Shaping an antibody against a Streptomyces 5'-nucleotidase

The surface that this antibody Fv covers on Streptomyces 5'-nucleotidase comprises an acidic loop, the helix that follows it, and a nearby pair of strands. Every structure and effect described here comes from a computer model's assessment of the interface, not from measurement.

Target sequence, possibly one domain of the enzyme: MTPDVWVRVNSAAFGGRMVRADTIEQVRWDRKTPQHLILTLHNGDEVHQDVRGGAPIDDMDDAEGDELAEHLVSAIARASDRPGGHILDLRRDEATGRLGWFRTPLVDKPWAE

Starting antibody: VH: QVQLVQSGAEVKKPGSSVKVSCKASGGTSRIRTVSWVRQAPGQGLEWMGWIILKNGKTNYAQKFQGRVIITADESSNTAYMELNSLKSEDTAVYYCAKQSLVGFDPDRPPTFGPLSIWGQGTMVTVSS VL: DIVLTQTPLSLPVSLGDQASISCRSSQSLLNSNGNTYLHWYLQKPGQSPKLLIYKVSRRFSGVPDRFSGSGSGTDFTLKISRVEAEDLGVYFCSQNTQDLRTTFGAGTKLELK

The predicted pose of the binder on its target:
């Protein structure tokens, strides 16, 4: 399997953590909890990603939430096809305000180099 | 819950212009992309154009290119549609609608979702 | 622009009937990301349109499960398994594939016999 694809998740309720992508069993958005995307891990734990960002004025509708969940699944697949390790994190494009999953390579930063 | 509230009905003479407003309110009231759609009495829906509120970028349907001007004031969470050189066939209800805009992907072109939330409509009557 | 052709334009029914509405596009609506951006709206008499189905088959929040969408490529169908009085109105299909402009079908009026 792809060895090093990680998803950075943050929520006000649960804080931040890094989740290894191959432990994610399900990604969903739920209208009843529109403030975050829900990741269910293989062990049954739920991890939440805040989707409101720093702007409390956004309302995400079902179509947008569903698209964002699908985007994570697609981003994992594309990162898995690349060599090396990768971090996926949710960012908002400052020019348009769009939410999306960004891929950043994991890089070694040895102190002596 | 975001709601789109439009300005009131207007009666206009041929050759004049109309400017309809669309303000997002309620809930966390910010929206990012708005489309304008019109419906003549007894007819179907015609898409007129969209605007990205943050940067003012627009795209217009070819039928309205040169006659429609869509603008926005991001600070007031309001979009505007101005239609110039009005004719009797421009008599219609004009709707604004939230254009879903999610799934940003730096490796692929942007995509648009459905029109998920619609304003109440603004009747514009053009008569001599 | 992509042309959407709806059939029939008028669909008389009795309450409890199954109804089926067709939407055909002049070209494929398959996006390069694997999604098909074909949507269905209902406009009840005197009301604004409301989103029913997005991306071919996904029910928007609050839409009863008697509504279903299907299709691929250029041919799409909306079905109502048991028509209720609140389902009467005009149904529109719509597309906004990729960066393309939105277009609508001409509408199908669902009305009592």
């Amino acid at each position: 399997m792809t060895p090093d694809v990680w998803v950075r998740v943050n929520s006000a309720a649960f804080g931040g953590r890094m989740v290894r992508a191959d432990t994610i069993e399900q990604v969903r958005w739920d209208r009843k909890t529109p403030q975050h995307l829900i990741l269910t891990l293989h062990n049954g734990d739920e991890v939440h990603q805040d989707v409101r960002g720093g702007a409390p004025i956004d309302d995400m509708d079902d179509a947008e939430g569903d698209e964002l969940a699908e985007h994570l699944v697609s981003a994992i697949a594309r990162a898995s096809d690349r060599p090396g390790g990768h971090i996926l994190d949710l960012r908002r494009d400052e020019a348009t305000g769009r939410l999306g999953w960004f891929r950043t390579p994991l890089v070694d930063k040895p102190w002596a180099e | 819950q975001v709601q789109l509230v439009q300005s009131g009905a207007e009666v206009k003479k041929p050759g004049s212009s109309v400017k309809v407003s669309c303000k997002a309110s309620g809930g966390t009231s910010r929206i990012r992309t708005v489309s304008w759609v019109r419906q003549a009495p007894g007819q179907g829906l015609e898409w007129m154009g969209w605007i990205i509120l943050k940067n003012g970028k627009t795209n217009y349907a070819q039928k309205f290119q040169g006659r429609v001007i869509i603008t926005a004031d991001e600070s007031s969470n309001t979009a505007y549609m101005e239609l110039n050189s009005l004719k009797s066939e421009d008599t219609a209800v004009y709707y604004c609608a939230k254009q879903s805009l999610v799934g940003f992907d730096p490796d692929r072109p942007p995509t648009f979702g459905p029109l998920s939330i619609w304003g109440q409509g603004t009747m514009v009557t053009v008569s001599s | 622009d992509i042309v959407l052709t709806q059939t029939p334009l008028s669909l008389p029914v009795s309450l409890g009937d199954q109804a089926s509405i067709s939407c055909r596009s002049s070209q494929s609506l398959l996006n390069s990301n694997g999604n098909t951006y074909l949507h269905w709206y209902l406009q009840k008499p005197g009301q604004s349109p409301k989103l029913l189905i997005y991306k071919v088959s996904r029910r928007f929040s609050g839409v009863p499960d008697r509504f279903s969408g299907s299709g691929s490529g250029t041919d799409f169908t909306l079905k109502i398994s048991r028509v209720e009085a609140e389902d009467l109105g005009v149904y529109f299909c719509s597309q906004n594939t990729q960066d393309l402009r939105t277009t609508f079908g001409a509408g199908t009026k669902l009305e009592l016999k």

Numbering runs sequentially along each chain, not by an antibody scheme. Initially CDR-H1 meets the target loop around Asp58, the light chain faces the helix around Glu67, and CDR-H3 spans helix and strands. Each step modifies the incumbent, the best design so far.

1. What follows from heavy-chain R32Y in CDR-H1 and light-chain N35D in CDR-L1? Result: Predicted affinity is about the same, and the incumbent stays. Heavy-chain Arg32 forms a salt bridge with target Asp58 but lies against the like-charged Arg92. Tyrosine gives up both attraction and repulsion, hydrogen bonding to target Asp59 and resting against Arg92 and Gly97. Light-chain Asp35 replaces a hydrogen bond to target Glu70 with a like-charge encounter. Gains and losses may cancel.

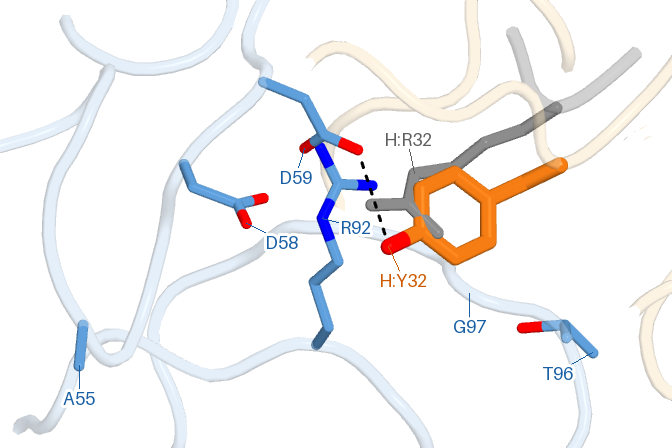
Heavy-chain R32Y, with the old side chain gray and the new one orange, near target Asp58, Asp59, Arg92 and Gly97 in blue. Only one of the repeated predictions is pictured each time, with dashes for its possible hydrogen bonds; the discussion ignores those that don't recur across predictions.

2. How does CDR-H3 respond to heavy-chain Q99E and F104Y? Result: The pair is predicted to weaken binding and is dropped. Heavy-chain Tyr104 keeps phenylalanine's packing against target Asp93, Arg98 and Phe102 and adds a backbone hydrogen bond with Leu99. Heavy-chain residue 99 has no lasting contact in either form, while heavy-chain Arg32 loses its salt bridge. Extra negative charge near an acidic target may be the cost, though neither change is tested alone.

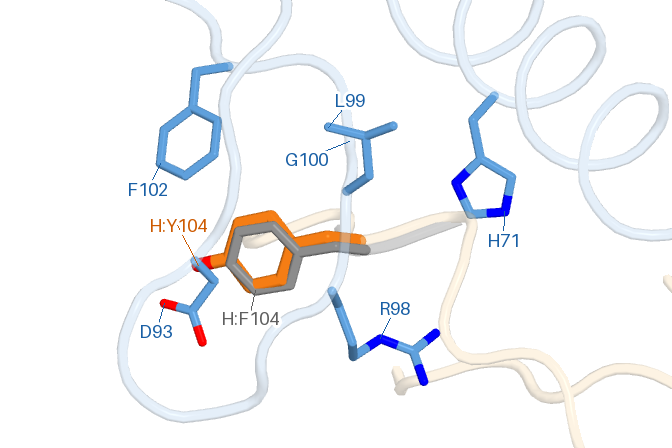
Heavy-chain F104Y beside target Asp93, Arg98, Leu99 and Phe102.

3. What about heavy-chain F104Q and S116N, both in CDR-H3? Result: This is a poorer predicted binder, and the incumbent stands. Heavy-chain Phe104 lies against the target strands, and heavy-chain Ser116 hydrogen bonds to target Asp61. The variant cannot be placed reliably, so its contacts are unknown. Polar glutamine plausibly substitutes badly for a hydrophobic ring, but the asparagine could also matter.

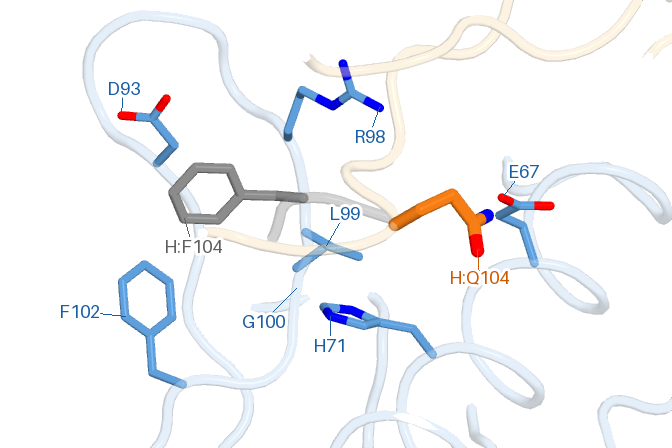
Heavy-chain F104Q, laid onto the incumbent's pose, with target Asp93, Arg98 and Phe102.

4. What happens with heavy-chain K54E in CDR-H2 and K98I in CDR-H3? Result: The changes are expected to reduce affinity and are discarded. Heavy-chain Lys54 only grazes the target turn from Glu94 to Gly97, whereas heavy-chain Lys98 forms salt bridges with target Asp61 and Glu64. The new pose is uncertain, but isoleucine cannot pair with those acids, which suggests a cause.

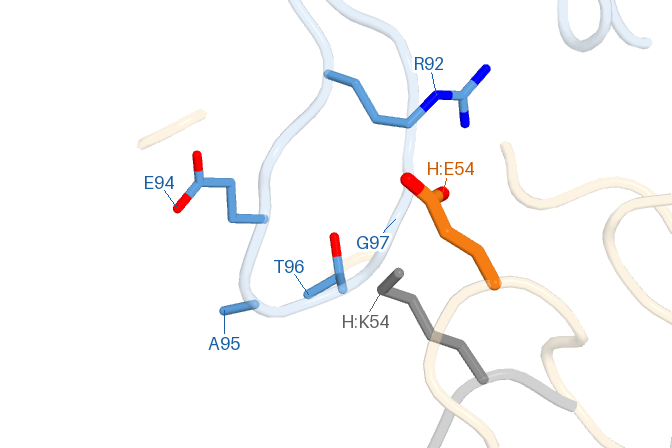
Heavy-chain K54E near target Glu94, Ala95, Thr96 and Gly97.

5. How do heavy-chain K54T in CDR-H2 and R108Y in CDR-H3 fare? Result: They are predicted to strengthen binding, and the variant becomes the incumbent. Heavy-chain Arg108 sits close to target Arg78, so a neutral tyrosine that merely brushes it probably relieves repulsion. Heavy-chain Thr54 makes no stable contact. Elsewhere, heavy-chain Ser29 gains a hydrogen bond to target Arg52 and heavy-chain Arg30 a salt bridge to target Asp58, although heavy-chain Val102 loses some helix packing. Neither change can be credited alone.

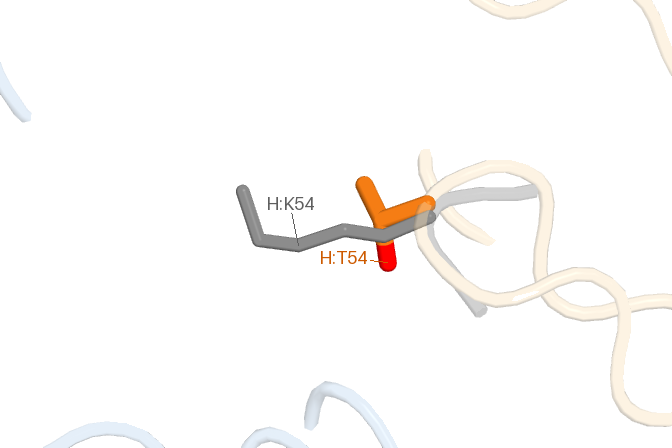
Heavy-chain K54T, with the old binder laid onto the new pose and no target residue near enough to draw.

6. What is the effect of heavy-chain L101F and V102I in CDR-H3? Result: Expected affinity falls sharply, so neither is kept. Heavy-chain Phe101 stays against target Arg98 but trades Gly97 for Thr96. Heavy-chain Ile102 adds target Glu64 and Leu68 to valine's contact with Glu67. Meanwhile CDR-H1 loses polar links to target Arg52, Asp58 and Asp59. The extra bulk may disturb how the neighbouring loop seats.

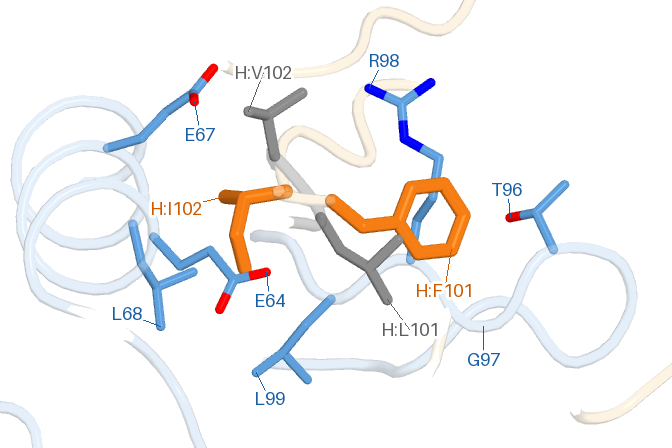
Heavy-chain L101F and V102I among target Glu64, Glu67, Leu68, Thr96 and Arg98.

7. What do heavy-chain G103P and F104Y do in the same loop? Result: They yield a better predicted binder, which takes over as incumbent. Heavy-chain Gly103 scarcely reaches the helix, while proline nestles against target Glu67, Leu68 and His71. Heavy-chain Tyr104 retains the strand packing and the backbone bond with target Leu99, though a backbone bond to His71 goes. Since F104Y also appears in the unsuccessful step 2, proline is the likelier contributor, perhaps by filling space and stiffening the loop.

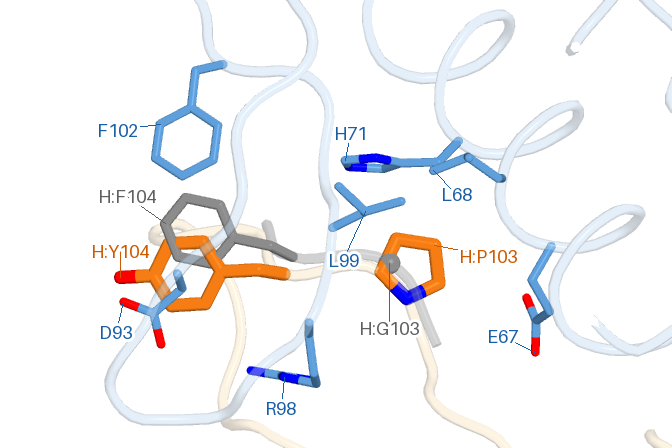
Heavy-chain G103P and F104Y with target Glu67, Leu68, His71, Arg98 and Phe102.

8. Where do heavy-chain S29R in CDR-H1 and I52T in CDR-H2 lead? Result: Predicted binding is essentially unchanged, and the incumbent remains. Heavy-chain Arg29 still lies against target Asp59 but replaces serine's hydrogen bond to Arg52 with a nearby like charge. Heavy-chain Thr52 loses isoleucine's contact with target Thr96. Both look unfavorable, so these interactions may carry little weight.

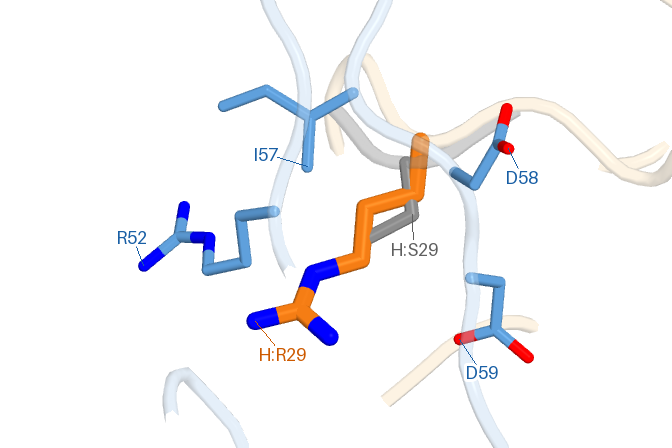
Heavy-chain S29R near target Arg52 and Asp59.

9. How does the design take heavy-chain T28R in CDR-H1 and P103V in CDR-H3? Result: The combination is expected to reduce affinity and is set aside. Heavy-chain residue 28 only skims target Ile57 either way. Valine touches the same helix residues as proline, while light-chain Lys55 loses packing with target Glu67. The contacts explain little; proline's backbone restraint may be what is missing.

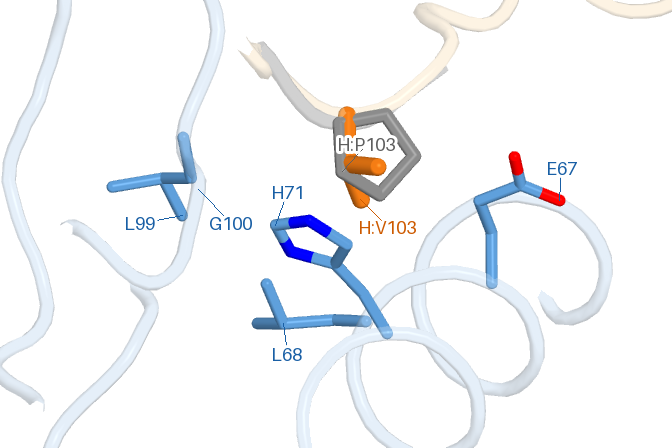
Heavy-chain P103V against target Glu67, Leu68 and His71.

10. What comes of light-chain N35S in CDR-L1 and N96T in CDR-L3? Result: The pair is expected to enhance affinity, and both enter the incumbent. Light-chain Asn35 lightly touches target Glu67 and Glu70, whereas serine has no persistent contact, nor does either residue at light-chain position 96. Light-chain Ser61 gains a backbone hydrogen bond to target Asp62. The benefit may be indirect, as contacts at the changed sites do not explain it.

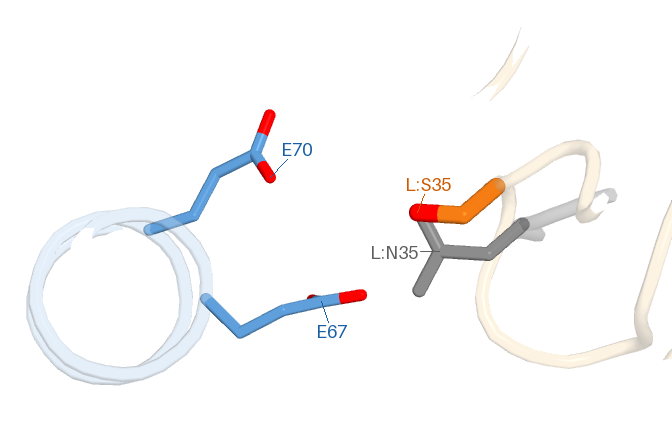
Light-chain N35S near target Glu67 and Glu70.

11. What follows heavy-chain R30T in CDR-H1 and light-chain S61T in CDR-L2? Result: Binding is predicted to weaken, so the incumbent holds. Heavy-chain Arg30 forms a salt bridge with target Asp58 and pairs its backbone with Ile57 and Asp59. Threonine keeps only the Ile57 bond and packing against Pro56. Light-chain Thr61 retains a side-chain hydrogen bond to target Asp62 but loses the backbone one. A looser hold on the acidic loop is a likely reason, especially as heavy-chain Lys98 also loses its bridge to target Asp59.

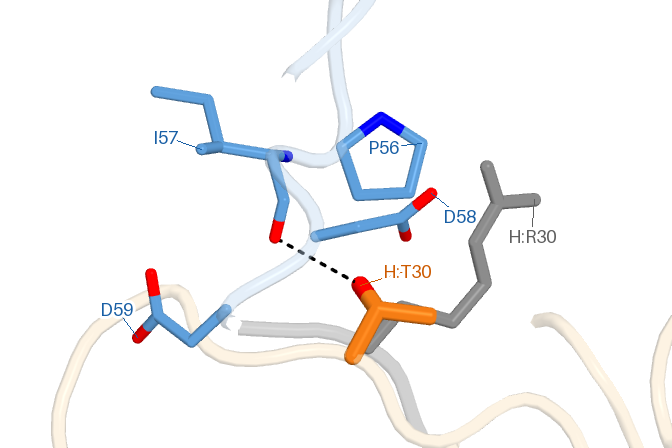
Heavy-chain R30T along target Pro56, Ile57, Asp58 and Asp59.

12. How do heavy-chain P103G in CDR-H3 and light-chain T96D in CDR-L3 play out? Result: The variant is a far poorer predicted binder and is rejected. Glycine makes a backbone hydrogen bond to target Arg98 but surrenders proline's packing against Glu67, Leu68 and His71. Light-chain residue 96 still lacks a steady partner. Lost packing and greater flexibility would fit step 7, though the added negative charge may contribute.

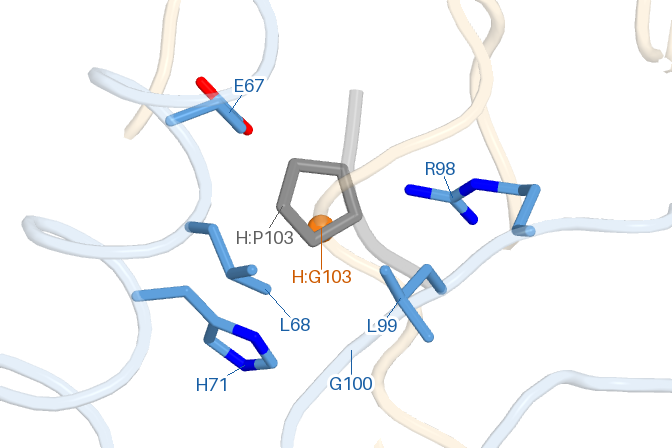
Heavy-chain P103G with target Glu67, Leu68, His71 and Arg98.

13. What happens with heavy-chain S29V in CDR-H1 and light-chain Y37R in CDR-L1? Result: Expected affinity holds roughly level, and neither change is adopted. Heavy-chain Val29 cannot make serine's hydrogen bond to target Arg52 and only grazes the loop. Light-chain Arg37 exchanges tyrosine's hydrogen bond and packing with target Glu67 for a salt bridge. That glutamate seems to accept either kind of partner.

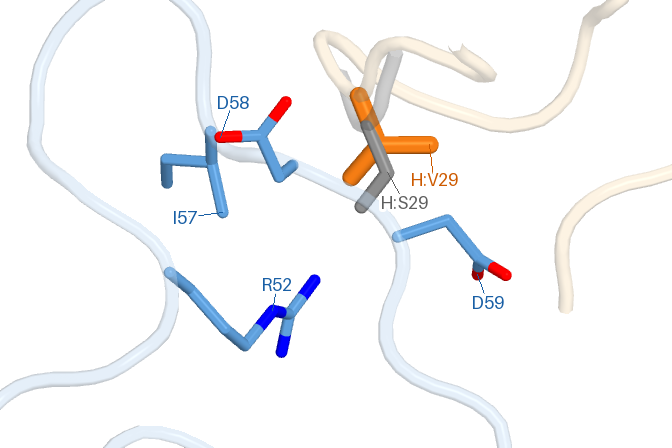
Heavy-chain S29V near target Arg52, Ile57 and Asp59.

14. What about heavy-chain K98S in CDR-H3 with light-chain Y54F in the framework? Result: Together they are predicted to weaken binding greatly and are dropped. Serine loses lysine's salt bridges to target Asp59, Asp61 and Glu64. Phenylalanine lacks the hydroxyl that bonds to target Asp66 and also leaves Ala63. The pose shifts, and CDR-H1 sheds contacts. Taken with step 4, this suggests that heavy-chain Lys98 is an anchor, although neither step isolates it.

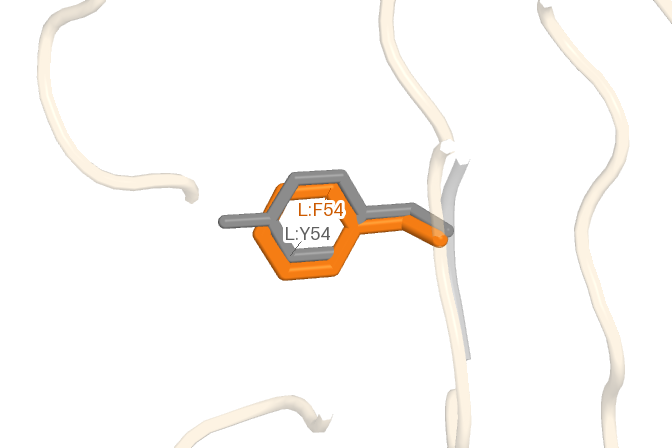
Light-chain Y54F, with the old binder laid onto the new pose and no target residue within drawing range.

15. How does CDR-H3 take heavy-chain Y104I and Y108I? Result: The variant is a comparable predicted binder, leaving the incumbent in place. Heavy-chain Ile104 preserves the packing with target Asp93, Arg98 and Phe102 and the backbone bond with Leu99, so an aromatic ring appears dispensable. Heavy-chain Ile108 hardly reaches target Arg78, against which tyrosine rests. New hydrogen bonds from other heavy-chain loops to the backbone of target Glu94 and Ala95 may compensate.

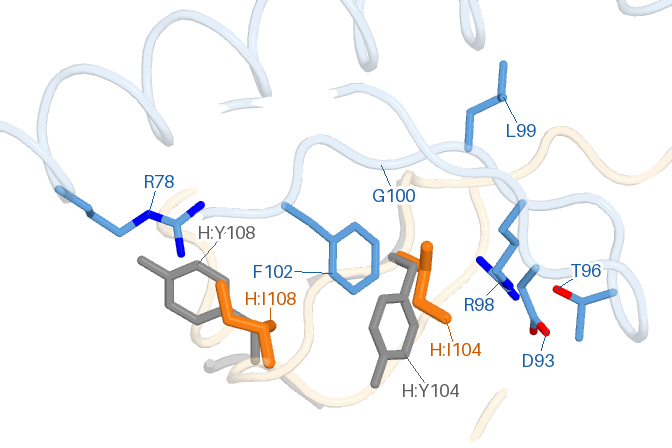
Heavy-chain Y104I and Y108I with target Arg78, Asp93, Arg98 and Phe102.

16. What do heavy-chain P103L in CDR-H3 and light-chain F60I in CDR-L2 bring? Result: They are expected to reduce affinity markedly, and the incumbent stays. Leucine keeps proline's helix contacts and adds target Leu99, yet heavy-chain Arg30 loses its backbone pairing with target Ile57 and Asp59. Light-chain Phe60 covers target Asp61 and Asp62, whereas isoleucine only brushes Asp62. A bulkier, less restrained CDR-H3, the lost ring, or both could be responsible.

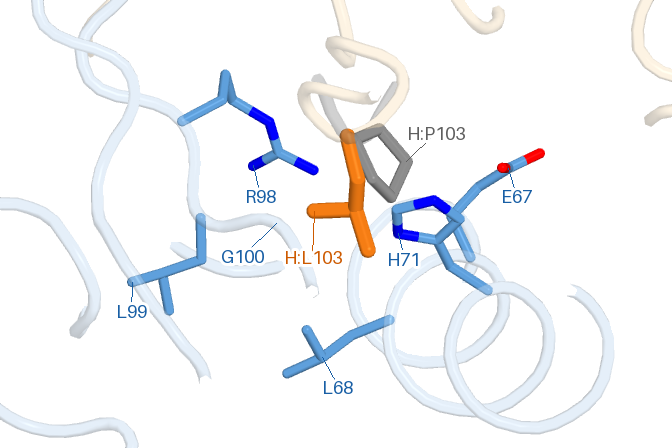
Heavy-chain P103L among target Glu67, Leu68, His71 and Leu99.

The best design overall is the incumbent from step 10, a far better predicted binder than the start, with a confidently modelled interface. It carries heavy-chain K54T, G103P, F104Y and R108Y, and light-chain N35S and N96T.

Final antibody: VH: QVQLVQSGAEVKKPGSSVKVSCKASGGTSRIRTVSWVRQAPGQGLEWMGWIILTNGKTNYAQKFQGRVIITADESSNTAYMELNSLKSEDTAVYYCAKQSLVPYDPDYPPTFGPLSIWGQGTMVTVSS VL: DIVLTQTPLSLPVSLGDQASISCRSSQSLLNSNGSTYLHWYLQKPGQSPKLLIYKVSRRFSGVPDRFSGSGSGTDFTLKISRVEAEDLGVYFCSQTTQDLRTTFGAGTKLELK

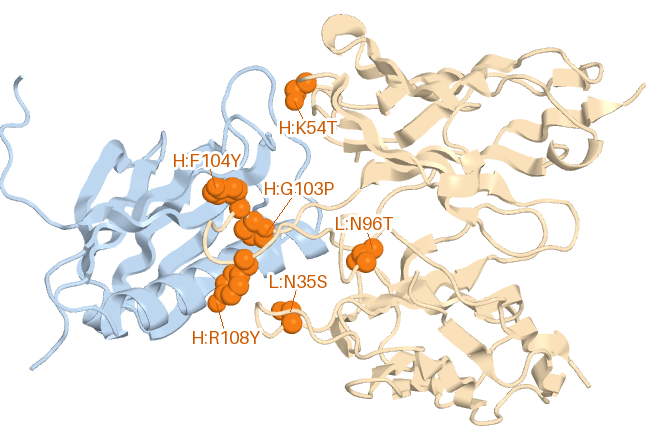
The whole final complex, with the target pale blue, the binder pale orange and side chains that differ from the start as orange spheres.

What does this target want from a binder? Because the changes come in pairs, each assignment is an inference. The predictions favor positive charge facing the target's acids: heavy-chain Lys98 among target Asp59, Asp61 and Glu64, and heavy-chain Arg30 beside target Asp58, with its backbone paired to the loop. In CDR-H3 they favor rigid Pro103 against the helix, a sizeable hydrophobic or aromatic side chain at 104 against the strands, and an uncharged residue at 108 near target Arg78. On the light chain they favor keeping Tyr54 and Phe60, while Lys55 and Arg58, never varied, supply salt bridges to the helix.

The predictions argue against removing heavy-chain Lys98 or Arg30, replacing heavy-chain Pro103 with glycine, valine or leucine, or enlarging heavy-chain Leu101 and Val102 together. No step that adds an acidic residue improves predicted affinity. Heavy-chain position 29, by contrast, appears to tolerate polar, charged and hydrophobic side chains alike.